Fitting a minibinder to a bacterial four helix bundle

The surface this binder covers, on a bacterial four helix bundle protein, is rich in arginine. Among those positive charges lie a tyrosine and a few nonpolar side chains, and at one end the helical face gives way to a tail carrying two aspartates.

The target sequence: MTTRRFEELRVYQLSEKLADDIWKIVSEWDYMAKDTVGKQLVRAVDSVGANIAEGTGRGSYQDNRRFVRIARGSLYEVRHWLRRAYNRGLLTEDHILSTKLLLQELAPKLNAYLRSIGAQKTMTDDK

The starting design, a two-helix minibinder of 64 residues: DLEEELEESIEYFDGLIDDLEDLIVRTRKAGSSSSNRRIVAFAQALVKAFHDINDALTEAIMDL

Computed backbone of the complex, before any changes:
């Protein structure tokens, strides 16, 4: 019997992929870009996965949902800092395409995951 | 700012969803009358509609 852990969640796996891709991107920047945009971008994208994971450790569905909403807010912040990086000439066309595709998959899946937390409680009582 | 307005709308509908899900739980605990079943069914339909709105708003944010 396999116990489901946060590492097995698709939203977590996507957040890890995005975070690792952003780390690789930022790692090639000069010091000024790393210390400004890079620092903010890495912090924001690492917060996505961290908040998903924290939510799974909470003792209530309401607390879990609260952390997943924080993760969603962090994902919006990642989009913000990617736009700043783009406008400052820090992203190649391949970086833009790959991060955009990951954001476009992760954002709706994060909403679907948020929707799923506690859903059986409100559905199974309907007789 | 359009992006901020979309984000605020998502938070607003999340709040409504939470309130409706609480209503569903409380109404079921109050009993299984036909009125209570109708209230639950309506609240569930609204929850689904608000989730669909939030999906559309999220897609719009990510397309900016």
């Amino acid at each position: 019997m396999t116990t489901r852990r946060f590492e097995e969640l698709r939203v977590y796996q996507l957040s890890e992929k995005l975070a690792d891709d952003i780390w690789k991107i930022v790692s090639e920047w000069d010091y000024m870009a790393k210390d400004t945009v890079g620092k903010q971008l890495v912090r924001a994208v690492d917060s996505v996965g961290a908040n998903i994971a924290e939510g799974t450790g909470r003792g209530s569905y309401q607390d879990n949902r609260r952390f997943v909403r924080i993760a969603r807010g962090s994902l919006y912040e990642v989009r913000h800092w990617l736009r700043r990086a783009y406008n400052r000439g820090l992203l190649t066309e391949d970086h833009i395409l790959s991060t955009k595709l990951l954001l476009q998959e992760l954002a709706p899946k994060l909403n679907a995951y948020l929707r799923s937390i506690g859903a059986q409680k409100t559905m199974t009582d309907d007789k | 700012d359009l992006e901020e307005e979309l984000e605020e709308s998502i938070e607003y509908f999340d709040g409504l969803i939470d309130d409706l899900e609480d209503l569903i739980v409380r109404t079921r605990k109050a009993g299984s009358s036909s009125s209570n079943r109708r209230i639950v069914a309506f609240a569930q339909a609204l929850v689904k509609a608000f989730h669909d709105i939030n999906d559309a708003l999220t897609e719009a944010i990510m397309d900016l």

All structures and changes in binding here come from computation, not experiment. Each variant is made from the best design so far, called the parent. Residues mentioned with numbers up to 64 are the binder's, and higher ones are the target's.

1. Glu7 rests against the target's Tyr76, while Asp14 forms salt bridges with Arg69 and Arg72. True or false: Glu7Gln/Asp14Pro weakens predicted binding. True, and the model cannot place the variant reliably. Proline removes a negative charge and probably disturbs the first helix, though either replacement could contribute.

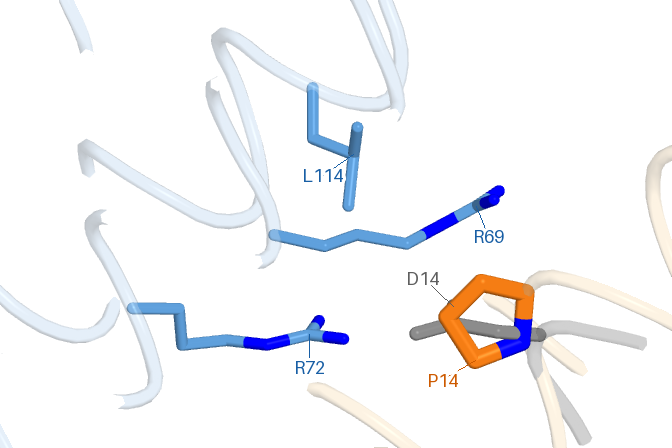
Asp14Pro overlaid on the parent's pose near Arg69 and Arg72, with the old side chain gray, the new one orange and target residues blue. Each close-up shows one of several predicted models, with close polar atoms joined by dashes; the discussion ignores those that don't recur across predictions.

2. Would Asp14Glu/Glu21Arg, changing that same aspartate and a glutamate lying against the target's Thr122, alter binding? Yes, it is predicted to weaken, and the binding geometry becomes uncertain. Glutamate may be too long at position 14, or Arg21 may be repelled by the target's arginines.

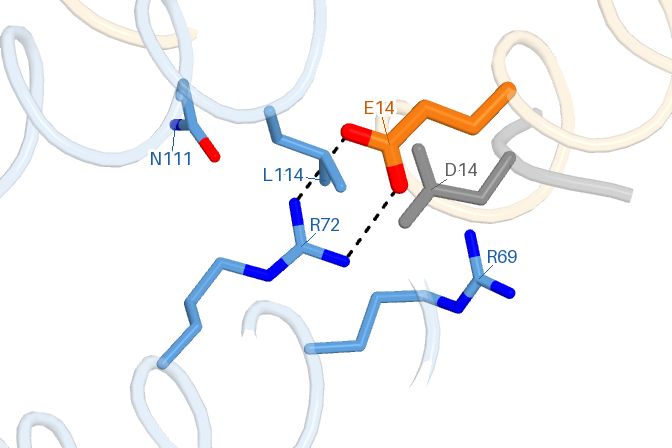
Asp14Glu beside the target's Arg69 and Arg72.

3. Ile24 touches the target's Thr122, and His51 its Arg115. Is Ile24Asn/His51Tyr predicted to bind less well than the parent? No, comparable binding is expected, and the parent stays. Asn24 has no lasting contact, but Tyr51 still meets Arg115, which gains a salt bridge from the binder's Asp52. Loss and gain may cancel.

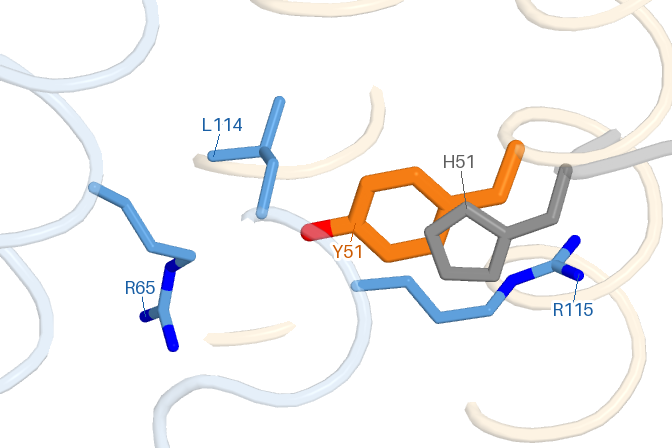
His51Tyr with the target's Arg65, Leu114 and Arg115.

4. Lys48 has no steady partner, while Thr58 touches the target's Ala107 and hydrogen-bonds to Asn111. True or false: Lys48Asn/Thr58Ser is predicted to make a weaker binder. False, modelled binding strengthens, and both replacements are kept. Ser58 hydrogen-bonds to Tyr76 as well as Asn111, Asn48 grazes Arg115, Asp52 pairs with Arg115, and Met62 leans on Arg79. The added hydrogen bond may help, as may removing a positive charge near Arg115.

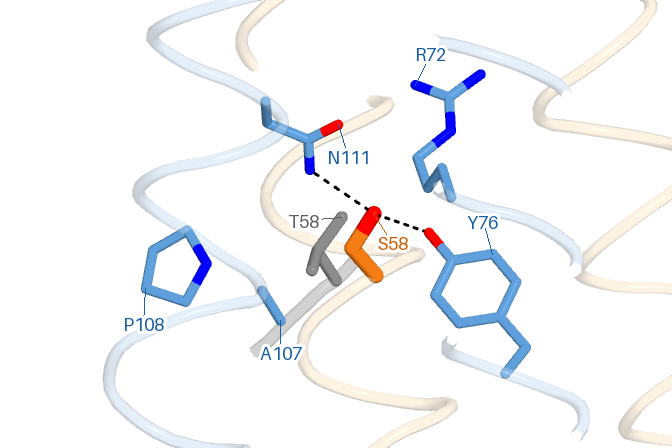
Thr58Ser among the target's Tyr76, Ala107 and Asn111.

5. In this parent, Glu21 pairs with the target's Arg65 and touches Thr122, while Met62 nestles among Tyr76, Arg79 and Ala107. Would Glu21Pro/Met62Val bind any differently? Yes, far more weakly by prediction, with no dependable structure of the complex. A mid-helix proline is a likely culprit, and valine lacks methionine's reach.

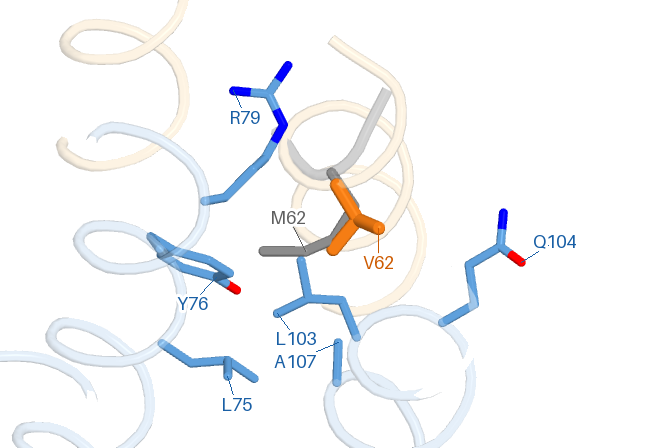
Met62Val facing the target's Tyr76, Arg79 and Ala107.

6. Asn54Thr/Met62Trp changes that methionine along with an asparagine that brushes the target's Asn111. Should we expect poorer binding? Yes, weaker binding is expected. Tryptophan may be too bulky here, but the binder's placement is too uncertain to tell.

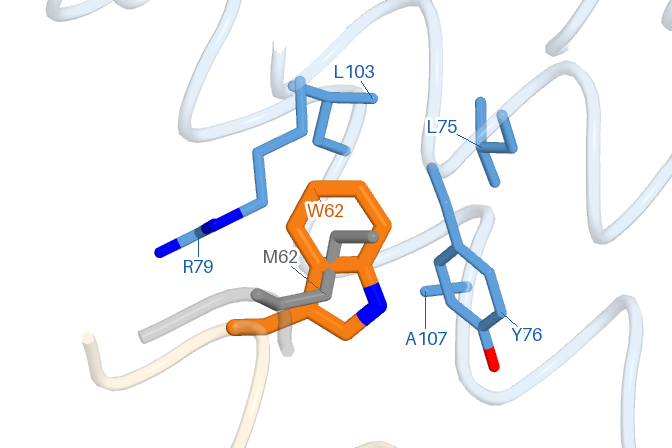
Met62Trp with the target's Tyr76, Arg79 and Leu103.

7. Asp14 bridges the target's Arg69 and Arg72, whereas Gln44 only skims Thr122. True or false: Asp14Ala/Gln44Lys weakens computed binding. True, the predicted loss is large, and no clear binding mode emerges. Alanine suits helices, so the missing carboxylate is a plausible cause, although Lys44 may share the blame.

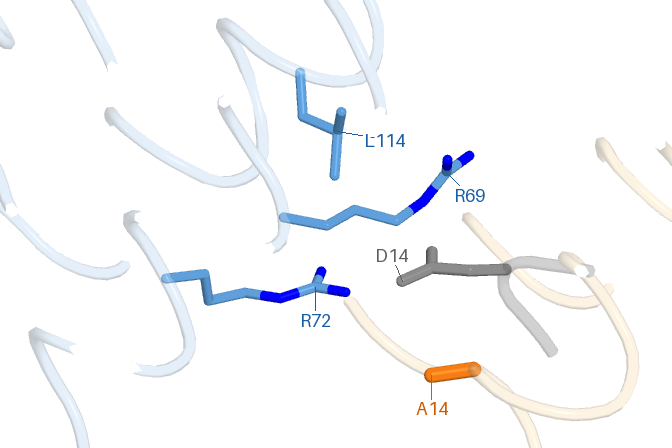
Asp14Ala near the target's Arg69, Arg72 and Leu114.

8. Ile10 lies against the target's Tyr76, and Gln44 just reaches Thr122. Would Ile10Val/Gln44Arg change binding? Yes, it is computed to be stronger, making this the new parent. Val10 only brushes Arg72 and Tyr76, but Arg44 hydrogen-bonds to the Thr122 backbone and lies along Met123 and Thr124. That fuller hold on the tail seems the likelier source of the gain.

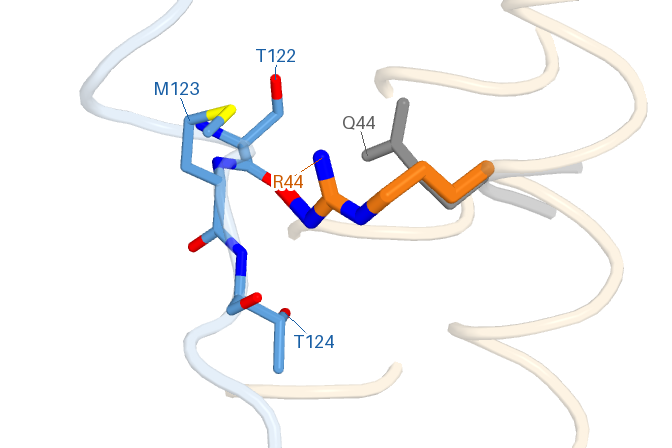
Gln44Arg alongside the target's Thr122, Met123 and Thr124.

9. Glu3 forms a salt bridge with the target's Arg79, while Val47 has no regular contact. Would weaker binding be expected from Glu3Ala/Val47Ile? No, the prediction is about level, and neither replacement is kept. Neither new residue engages the target steadily, though Met62's backbone picks up a hydrogen bond to Arg79. The Glu3 salt bridge appears dispensable here.

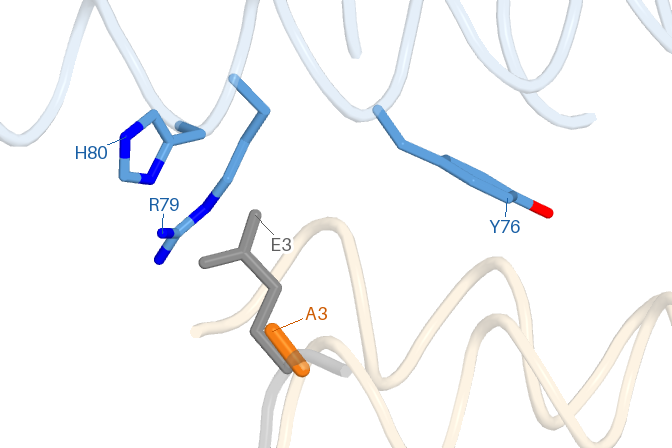
Glu3Ala near the target's Tyr76, Arg79 and His80.

10. Glu7 sits against the target's Tyr76, and Glu21 against Thr122. True or false: Glu7Arg/Glu21Tyr is expected to make a weaker binder. False, modelled binding improves, and both carry forward. Arg7 keeps the Tyr76 contact, and Tyr21 spans Arg65 and Thr122. Elsewhere, Arg115 gains a hydrogen bond with Asn48's backbone and a salt bridge with Asp55. The broad ring may help by covering more of the target.

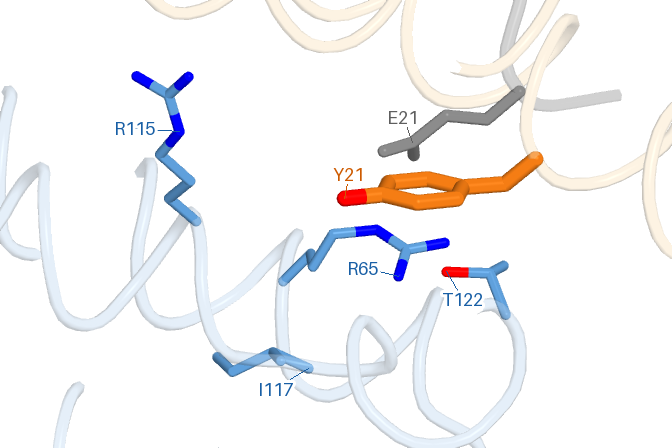
Glu21Tyr with the target's Arg65 and Thr122.

11. Glu3 pairs with the target's Arg79, and Asp14 with Arg69 and Arg72. Would Glu3Pro/Asp14Lys bind any differently from the parent? Yes, predicted binding falls sharply, leaving no trustworthy pose. Lysine puts a positive charge where arginines probably repel it, and proline may also unsettle the start of the helix.

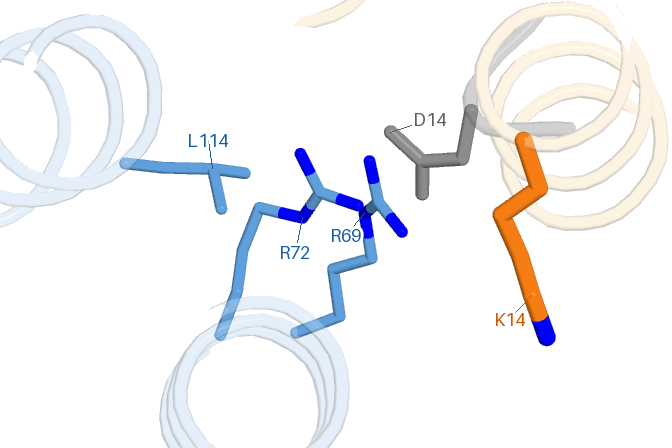
Asp14Lys overlaid on the parent's pose by the target's Arg69 and Arg72.

12. Ser58 hydrogen-bonds to the target's Tyr76 and Asn111, and Met62 contacts Tyr76, Arg79, Leu103 and Ala107. Would Ser58Asp/Met62Leu be expected to bind less well? Yes, weaker binding is predicted. Asp58 preserves serine's contacts, while Leu62 stays with Tyr76 and Arg79 but loses Leu103 and Ala107. Reduced nonpolar packing could explain this, as could the cost of partly burying aspartate's charge.

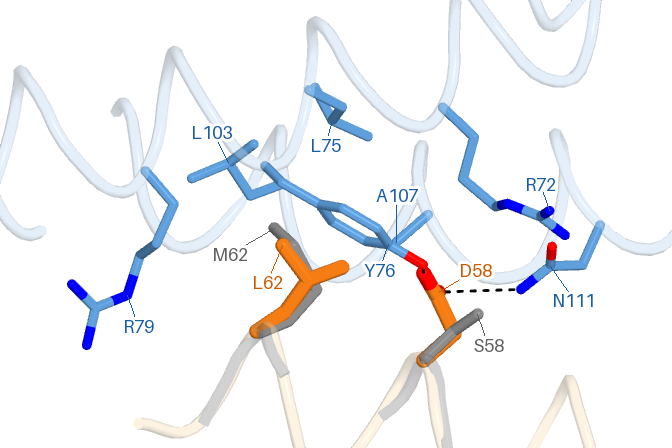
Ser58Asp/Met62Leu among the target's Tyr76, Leu103, Ala107 and Asn111.

13. Asp14 holds the target's Arg69 and Arg72, while Ile61 touches Tyr76 and bonds through its backbone to Arg79. True or false: Asp14Trp/Ile61Tyr weakens computed binding. True, by a wide predicted margin, and the model finds no convincing fit. Tryptophan cannot form the salt bridges, and either ring might crowd the interface.

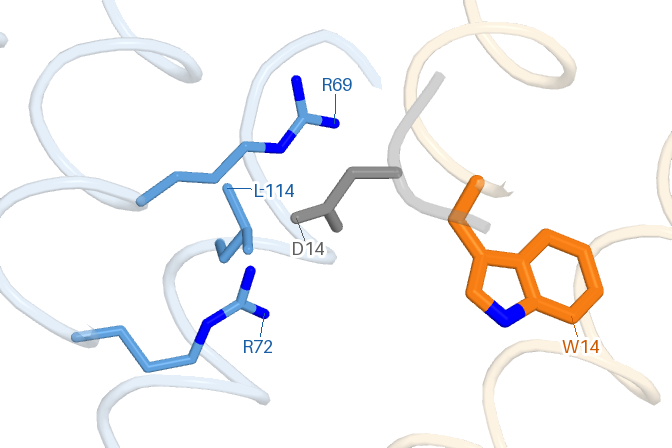
Asp14Trp overlaid on the parent's pose by the target's Arg69, Arg72 and Leu114.

14. Arg44 bonds to the target's Thr122 backbone and touches Met123, while Asp52 pairs with Arg115. Would Arg44Trp/Asp52Tyr shift binding? Yes, it is predicted to weaken. Trp44 rests on Ala119 and Thr122 without the hydrogen bond, Tyr52 finds no stable partner, and Asn48's backbone releases Arg115. Although Arg28 now touches Met123, new packing apparently cannot replace the polar links.

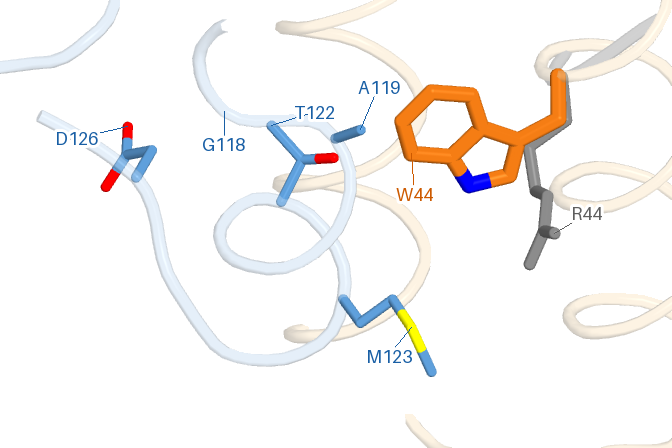
Arg44Trp beside the target's Ala119, Thr122 and Met123.

15. Tyr21 covers the target's Arg65 and Thr122, and Leu64's backbone bonds to Arg83. Is poorer binding to be expected from Tyr21Met/Leu64Thr? No, similar binding is predicted, so the parent stands. Met21 keeps both contacts and adds Gly118, and Thr64's backbone reaches Arg79 and Arg83, while Asn48's backbone bond to Arg115 disappears. Position 21 may need packing surface more than a ring.

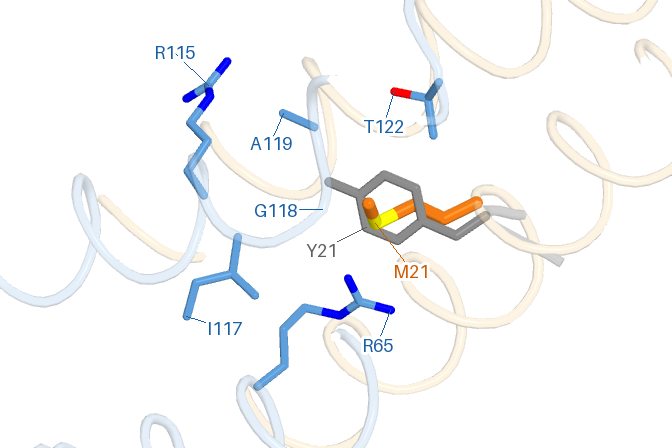
Tyr21Met with the target's Arg65, Gly118 and Thr122.

16. Asp52 forms a salt bridge with the target's Arg115. True or false: Asp52Leu alone is predicted to make a weaker binder. True, computed binding declines. Leu52 makes no consistent contact, and Asn48 again loses its backbone bond to Arg115. Since leucine is roughly aspartate's shape, the carboxylate is probably what matters.

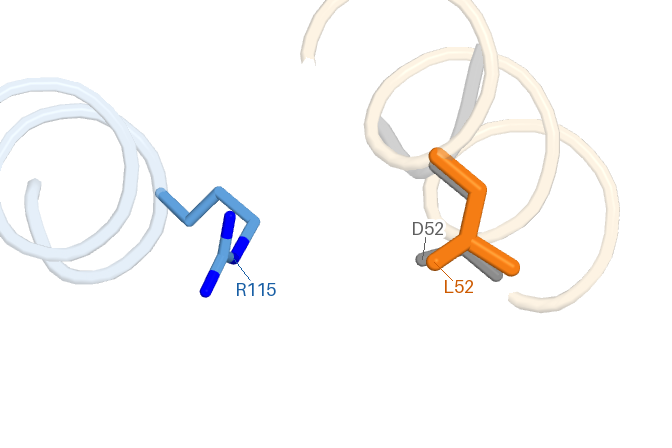
Asp52Leu and the target's Arg115.

17. Arg28 hydrogen-bonds to the target's backbone at Lys121 and Thr122. Would Arg28Lys bind any differently? Yes, it is predicted to bind more strongly and is kept. Lys28 bonds to the backbone of Lys121 and Thr124 and forms a salt bridge with Asp126. Arg44 adds a bond to Thr124's backbone and a salt bridge with Asp125, and Tyr21 reaches Met123. The slimmer side chain may let the acidic tail settle closer.

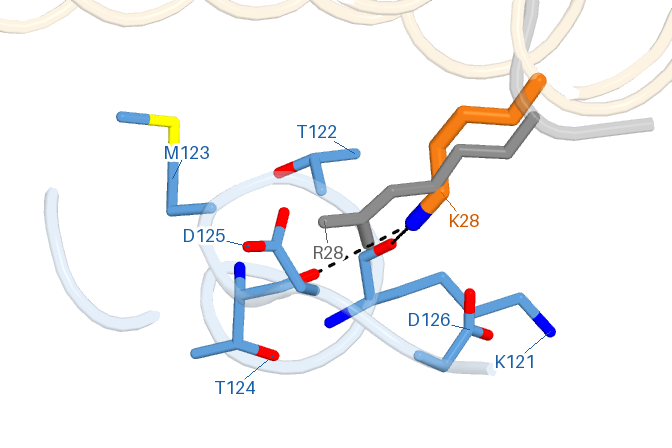
Arg28Lys along the target's tail, from Lys121 to Asp126.

The best design carries Glu7Arg/Ile10Val/Glu21Tyr/Arg28Lys/Gln44Arg/Lys48Asn/Thr58Ser. It has a confidently modelled interface and is predicted to bind far better than the starting design.

Its sequence: DLEEELRESVEYFDGLIDDLYDLIVRTKKAGSSSSNRRIVAFARALVNAFHDINDALSEAIMDL

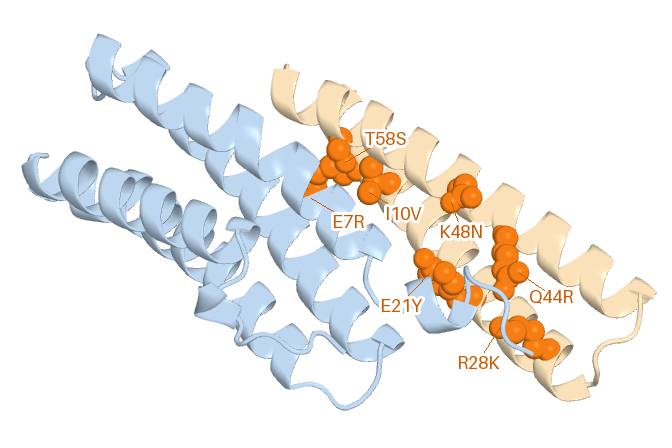
The final complex, with the target pale blue, the binder pale orange and side chains that differ from the start as orange spheres.

So what does this target want? The predictions favor aspartates facing its arginines: Asp14 and Asp18 opposite the cluster of Arg65, Arg69 and Arg72, and Asp52 and Asp55 opposite Arg115. Only Asp52 is tested alone. Every variant lacking Asp14 fares worse, though each has a second replacement, and the case for Asp18 and Asp55 rests on contacts.

At the target's tail, the predictions favor positive hydrogen-bond donors, namely lysine at 28 and probably arginine at 44, with tyrosine or methionine packing nearby at 21. Around the target's Tyr76, they favor a small hydroxyl side chain at 58, the existing isoleucine at 61, and a flexible methionine at 62 that reaches Leu103 and Ala107. They argue against prolines in the first helix, shorter or bulkier substitutes for Met62, and giving up the aspartate at 14 or 52.